# A nanobody against a Lachnospiraceae mRNA interferase

A tryptophan on a β-strand was the landmark of this site on a Lachnospiraceae mRNA interferase, with isoleucines, lysines and arginines around it. Every structure and change in binding described here was computed, with variants judged by how a structure prediction model rated their interface, and nothing was measured.

Target sequence: MVKNNHSRDIALRRGNIVWVDFGIYANRSKQGGIRPACIVSNNKCNEHSPVVTVVPITSKSKKKGLPTHIDVDKKDASGLIRDSVALTEQIQSIDKMDIRKVSGMITNQSVMKKITGGIAIQCGIYLMPELD

Starting nanobody, numbered sequentially along the chain: QVQLQESGGGLVQPGGSLRLSCAASGTTYDIPVMGWYRQAPGKERELVASIMVGEPPDYAESVEGRFTISRDNVKNTLYLQMNSLKPEDTAMYYCRDFISDSWGQGTQVTVSS

Co-folded model of the target and the binder:
């Protein structure tokens, strides 16, 4: 019997790397299934809300030359199995119940700042897009 | 708890091939990410290959082009096809379910002339 499979009781912090069941998005631009993501919501929200905000993580081989694609290499985090990319343009809210595992944390604060910058670009904060 | 059992190791000459298997039991659902690790005596365990649903396989640089990871999701069995084996591939090989952090007992691969 799997112990503690109720993700709402897991302590979550900004920068945590989690594995999330994103469900089925088979005919959409978002990746479905169980995938890694980085928690980017503030820790007050992480403590008190049934939802958290995440940025999906994918393999570096899927990186495109977008300012919203932020490198997250194995050396920058615990709990990564490969050099990866955070897709800040795919920022989304998820229910804590969909978290299957907390695998680690981004430990390089420069990387966290870049992730924050990518989110700001995606959300039009600072309004400094490249050429558009 | 997921239980993992490796098999297929053995003694092989340089340039030879082996196919490792890792049978998963203790679960009826697909395991979303698995990998093969190896550990030579006196060295740290290192990731050799990993496979995740919806992503291409990933390989350590030292085995790229020689090893192929695959899996049979119906049987929950992970494979590692190892071609063009070299003496530096000598190690104990382990499979891992990354979500449950389960490890197999390992299977020895020895490449020597």
């Amino acid at each position: 019997m799997v112990k503690n499979n109720h993700s709402r009781d897991i302590a979550l912090r900004r920068g945590n790397i989690v594995w999330v069941d994103f469900g089925i998005y088979a005919n959409r631009s978002k990746q479905g299934g169980i995938r890694p993501a980085c928690i980017v919501s503030n820790n007050k929200c992480n403590e008190h809300s049934p939802v958290v905000t995440v940025v999906p993580i994918t393999s570096k081989s899927k990186k495109k030359g977008l300012p919203t694609h932020i490198d997250v290499d194995k050396k920058d985090a615990s709990g990564l199995i490969r050099d990866s990319v955070a897709l800040t343009e795919q920022i989304q809210s998820i229910d804590k119940m969909d978290i299957r595992k907390v695998s680690g944390m981004i430990t390089n604060q420069s990387v966290m700042k870049k992730i924050t910058g990518g989110i700001a670009i995606q959300c039009g904060i600072y309004l400094m897009p490249e050429l558009d | 708890q997921v239980q993992l059992q490796e098999s297929g190791g053995g003694l092989v000459q340089p340039g030879g091939s082996l196919r490792l298997s890792c049978a998963a039991s203790g679960t009826t659902y697909d395991i979303p990410v698995m990998g093969w690790y190896r550990q030579a005596p006196g060295k740290e365990r290192e990731l050799v290959a990993s496979i995740m649903v919806g992503e291409p396989p990933d390989y350590a640089e030292s085995v790229e082009g020689r090893f192929t990871i695959s899996r049979d999701n119906v049987k929950n069995t992970l494979y590692l096809q190892m071609n063009s084996l070299k003496p530096e591939d000598t190690a104990m090989y382990y499979c891992r379910d990354f979500i449950s952090d389960s490890w197999g007992q390992g299977t020895q691969v020895t490449v020597s002339s």

In the starting model, the binder's V33 (CDR1), M52 (CDR2), F98 and I99 (both CDR3) gathered around that tryptophan, the target's W19. CDR2 also reached the target's K62 and R82, while CDR3 met its K101. Each design added substitutions to the best design so far and was compared with it.

## The aromatic patch and nearby charges

The first design carried F98K in CDR3, and the modelled interface deteriorated sharply. The phenylalanine had rested against the target's W19 and I81, with its backbone hydrogen-bonded to the target's K101. With lysine, the model could not place the binder reliably. A positive charge probably suited neither the hydrophobic patch nor the neighbouring lysine.

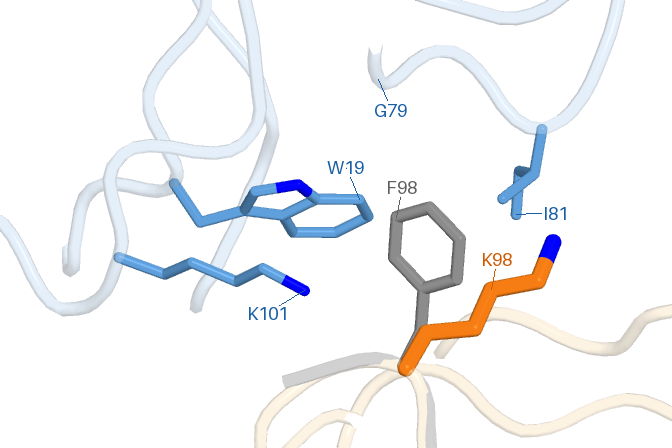
F98K laid onto the earlier pose near the target's W19, G79, I81 and K101, with the old side chain gray, the new one orange and target residues blue. Dashes in these pictures mark polar contacts in a single prediction; the text counts only contacts that most of the models share.

With E55D/I99V, the modelled interface deteriorated. In CDR2, E55 had hydrogen-bonded to the target's T58 and S59 and formed a salt bridge with its K62, while I99 in CDR3 had lain against the target's W19. No dependable binding position emerged. Both substitutions shortened a side chain while keeping its chemistry, so lost reach was a plausible cause, though neither was tested alone.

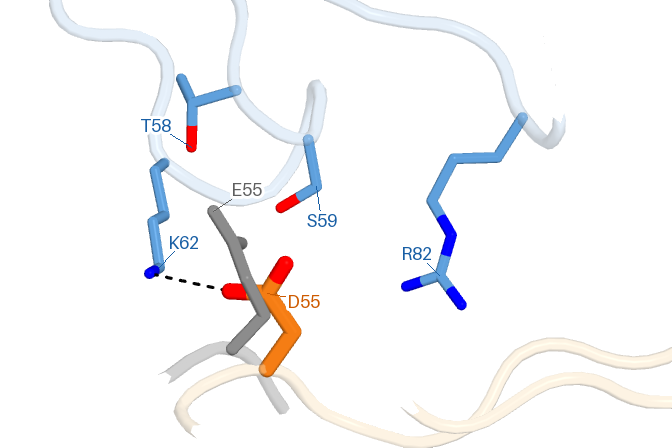
E55D beside the target's T58, S59, K62 and R82.

M52E in CDR2 improved the modelled interface and was carried forward. Methionine had offered only contact with the target's W19, which glutamate kept while adding a salt bridge to the target's R82. The binder's S50 lost its hydrogen bonds to that arginine, and E55 moved against it. Glutamate seemed to suit this boundary, offering a short hydrocarbon stretch to the ring and a negative tip to the arginine.

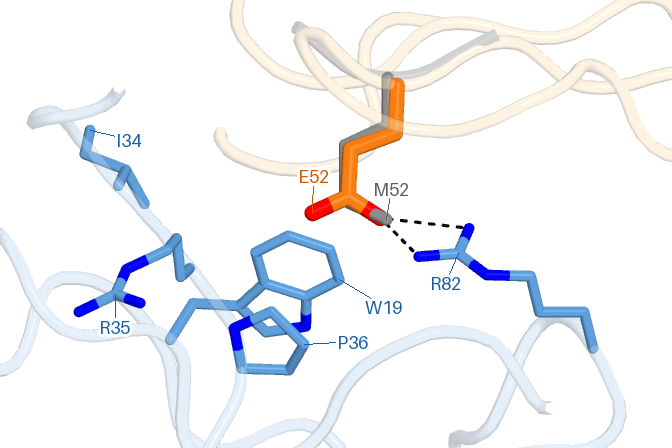
M52E among the target's W19, I34, R35, P36 and R82.

Reversing a CDR2 charge with E55K made the modelled interface deteriorate. Lysine still touched the target's S59 and R82, but the hydrogen bonds to T58 and S59 and the salt bridges to K62 and R82 were gone. The binder's G54 also lost its backbone bond to the target's K62. New contacts in CDR1 and CDR3 apparently could not offset putting a positive charge among basic residues.

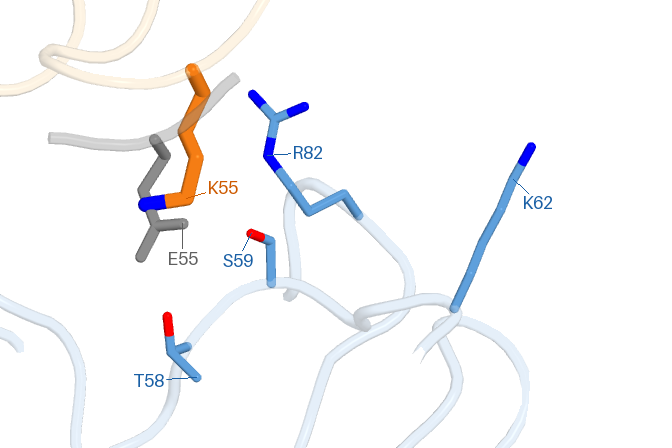
E55K with the target's T58, S59, K62 and R82.

The next design combined F98K/D101E in CDR3, and the modelled interface deteriorated severely. F98 had contacted the target's I81 and K101, and the binder's D101 had formed a salt bridge with that same lysine. The variant's placement was too uncertain to interpret. Since F98K had done similar damage alone, this said little about D101E.

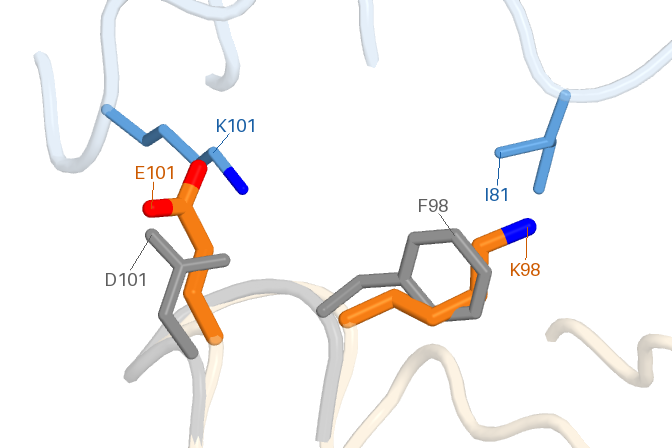
F98K/D101E laid onto the earlier pose, with the target's I81 and K101.

## CDR2 and the target's arginines

D58S left the modelled interface essentially unchanged and was not kept. The CDR2 aspartate had leaned on the target's R82 without a salt bridge, whereas serine only grazed the target's I81 and R82. The binder's F98 picked up contact with the target's S103. In this background, the aspartate appeared dispensable.

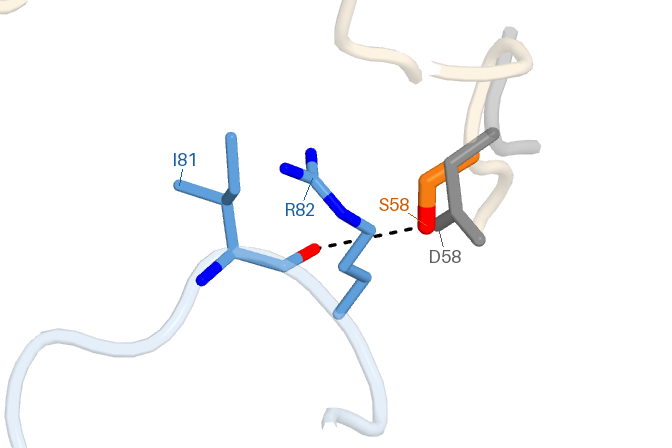
D58S next to the target's I81 and R82.

The modelled interface also held steady with G54T, so glycine stayed at this CDR2 position. Threonine preserved the backbone hydrogen bond to the target's K62 and added packing and a hydrogen bond with its R35. The binder's P56 regained a backbone bond to the target's R82, while E55 stopped packing there. A small polar side chain evidently fitted, without a net benefit.

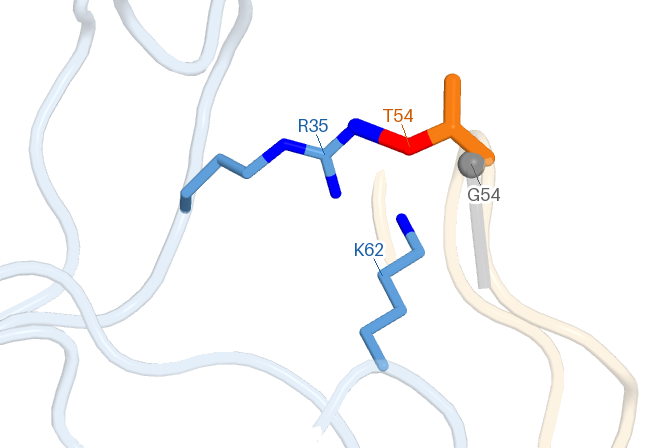
G54T with the target's R35 and K62.

I31L/V53T, in CDR1 and CDR2 respectively, improved the modelled interface and became the best design so far. Neither original residue had a persistent target contact at this stage, nor did the new leucine, but T53 made a backbone hydrogen bond to the target's R35. The binder's F98 gained contact with the target's K101 and S103, and P56 bonded to the target's R82 as E55 eased away from it. The loops may have settled differently, but neither substitution could be credited individually.

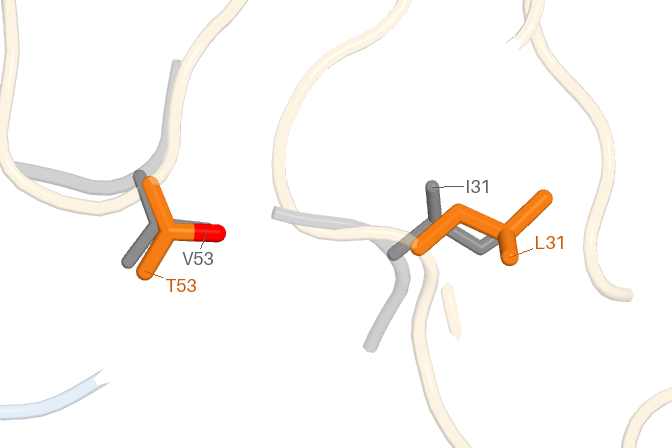
I31L/V53T, with no target residue close enough to be drawn.

## CDR1 and the neighbouring loops

After G54E/I99W, the modelled interface deteriorated greatly, leaving no trustworthy arrangement of the complex. G54 in CDR2 had bonded through its backbone to the target's K62, and I99 in CDR3 had fitted against the target's W19 and I34. Tryptophan may have been too bulky there, or glutamate may have disturbed CDR2 in a way threonine had not. The design could not separate these explanations.

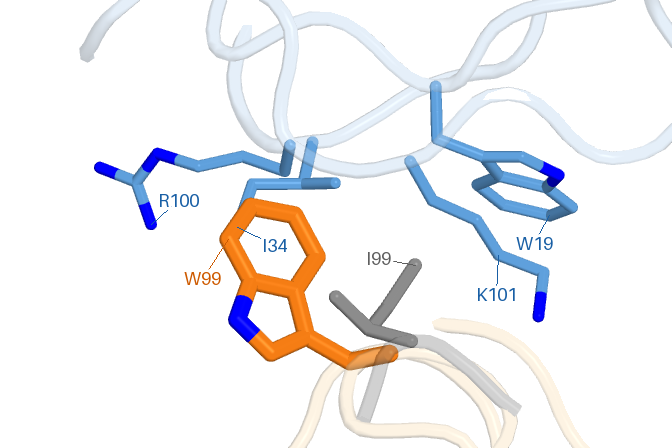
I99W laid onto the earlier pose, near the target's W19, I34, R100 and K101.

P32I/S50D likewise caused a large deterioration in the modelled interface. In CDR1, proline had sat against the target's I34, which isoleucine scarcely reached. In CDR2, aspartate turned serine's marginal contacts into packing with the target's I81 and a salt bridge to its R82. Losing proline's rigidity or crowding another acid near the binder's E52 might have been responsible. Either way, a new salt bridge did not guarantee a better design.

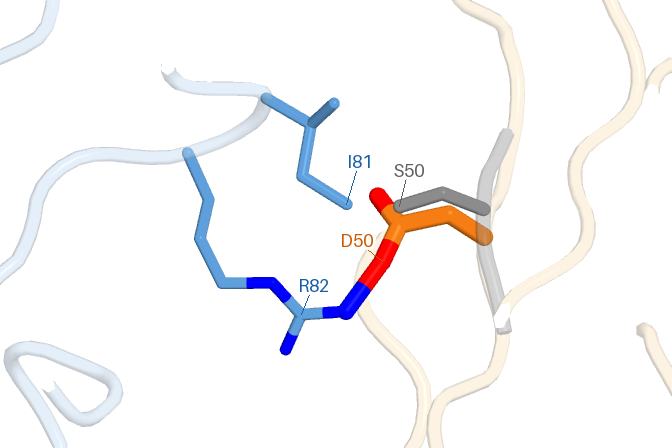
S50D beside the target's I81 and R82.

Y29S in CDR1 improved the modelled interface and was retained. Neither tyrosine nor serine touched the target consistently, and the gains appeared in CDR2. There, E55 nestled against the target's S59 and hydrogen-bonded to its backbone, while D58 formed a salt bridge with the target's R82. Removing the large ring may have let the binder seat differently, although the contacts did not show how.

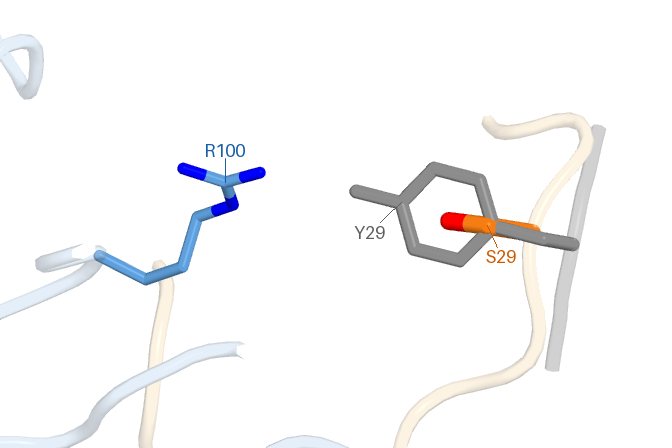
Y29S with the target's R100.

## The tryptophan and its basic rim

When E52M restored the original CDR2 residue, the modelled interface deteriorated. Methionine kept the contact with the target's W19 but could not form glutamate's salt bridge to its R82, and the binder's D58 lost its bridge too. The binder's S50 recovered its hydrogen bonds to the arginine, apparently a poorer trade. The glutamate had now been favored in both directions and in different backgrounds.

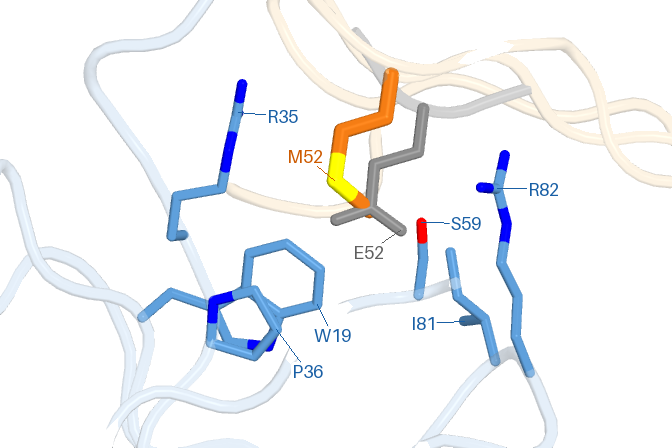
E52M among the target's W19, R35, P36, S59, I81 and R82.

With I99R in CDR3, the modelled interface deteriorated drastically. Isoleucine had made hydrophobic contact with the target's W19, and the arginine variant could not be docked with any certainty. Arginine can stack on tryptophan, but here its length and charge probably fitted badly near the target's R100 and K101.

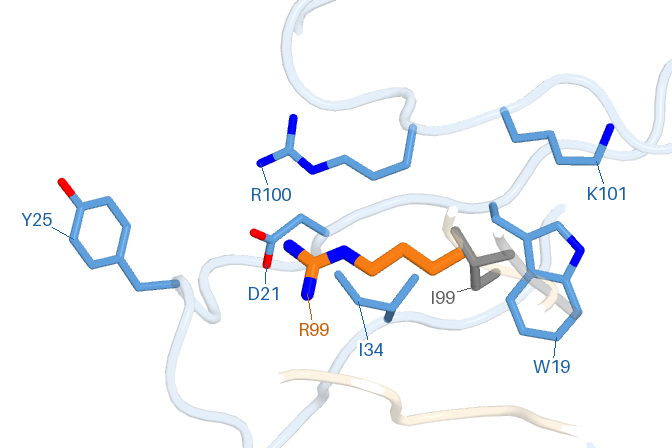
I99R with the target's W19, D21, Y25, I34, R100 and K101.

D101T, also in CDR3, brought a steep deterioration of the modelled interface. The aspartate's salt bridge to the target's K101 gave way to a faint contact from neutral threonine. Over in CDR2, P56 lost its backbone bond and D58 its salt bridge to the target's R82. The charge pair therefore seemed to help position the whole binder.

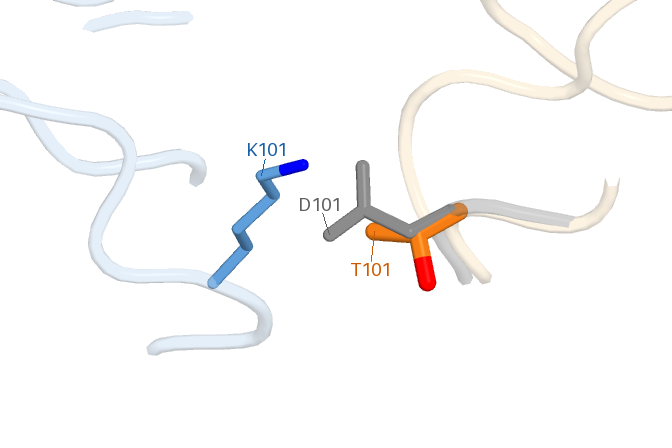
D101T facing the target's K101.

The modelled interface deteriorated with T53L in CDR2. Threonine no longer had a lasting target contact, and leucine restored the backbone hydrogen bond to the target's R35, so that bond was a poor guide to the outcome. Meanwhile, the binder's E55 shifted toward the target's R82, giving up its packing and backbone bond with the target's S59, and D58 lost its salt bridge. The larger side chain may have nudged the loop out of place.

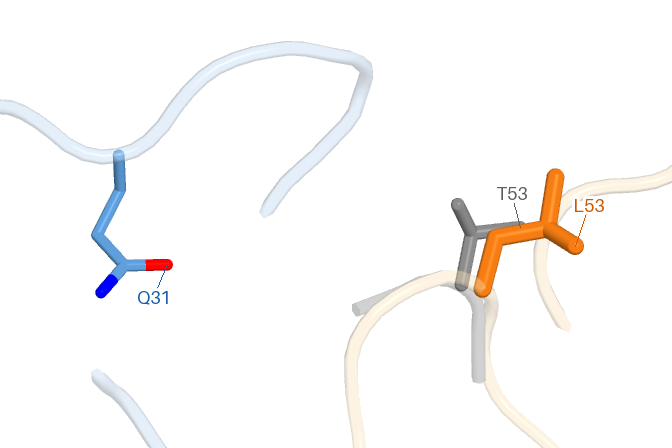
T53L near the target's Q31.

V33G in CDR1 made no appreciable difference to the modelled interface and was not adopted. Glycine gave up nearly all of valine's contact with the target's W19. The binder's D58 lost its salt bridge, and F98 withdrew from the target's K101 and S103. Possibly in compensation, the binder's E52 formed a salt bridge with the target's R35, which E55 also touched.

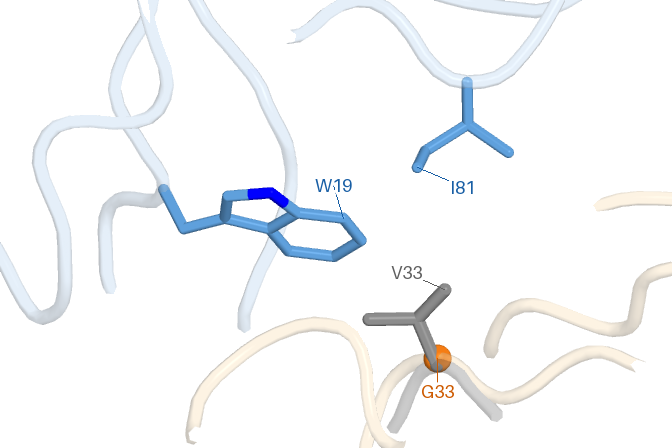
V33G with the target's W19 and I81.

Lengthening a CDR2 acid with D58E led the modelled interface to deteriorate. Glutamate lay against the target's R82 and formed a salt bridge with it, just as aspartate had. The contacts did not explain the difference.

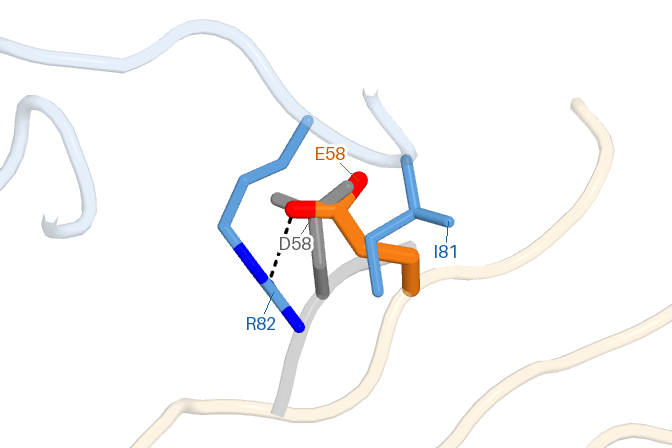
D58E beside the target's I81 and R82.

## The assembled interface

The best design overall carried Y29S/I31L/M52E/V53T. Its modelled interface was greatly improved over the start and was predicted with confidence.

Final nanobody: QVQLQESGGGLVQPGGSLRLSCAASGTTSDLPVMGWYRQAPGKERELVASIETGEPPDYAESVEGRFTISRDNVKNTLYLQMNSLKPEDTAMYYCRDFISDSWGQGTQVTVSS

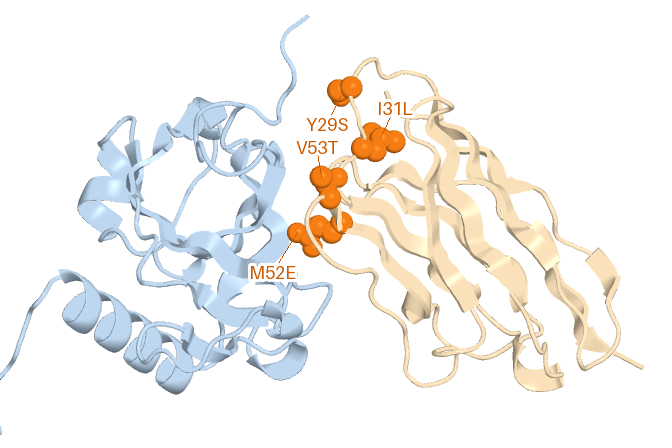
The whole final complex, with the target pale blue, the binder pale orange and the side chains that differ from the start as orange spheres.

## What the target wanted

The predictions favored a hydrophobic centre with acids around it. The binder's F98 covered the target's W19 and I81, and I99 joined it against the tryptophan. A basic residue at either position was heavily penalized. Every design that altered I99 fared worse, though valine and tryptophan were tried only alongside other substitutions. The same caveat applied to replacing the binder's P32, which rested on the target's I34.

Around that centre, the predictions favored the binder's E52 for the target's R82, E55 for its T58, S59 and K62, and D101 for its K101. Methionine at 52, lysine at 55 and threonine at 101 each removed an acid and set the design back. At binder position 58, aspartate did better than glutamate, although serine had been tolerated earlier.

At the binder's periphery, the predictions preferred serine to tyrosine at 29 and threonine to leucine at 53, and they tolerated V33G and G54T. The things to avoid were positive charge at the hydrophobic centre or facing the basic rim, loss of the acids at 52, 55 and 101, and reliance on a new hydrogen bond or salt bridge as evidence of a better modelled interface.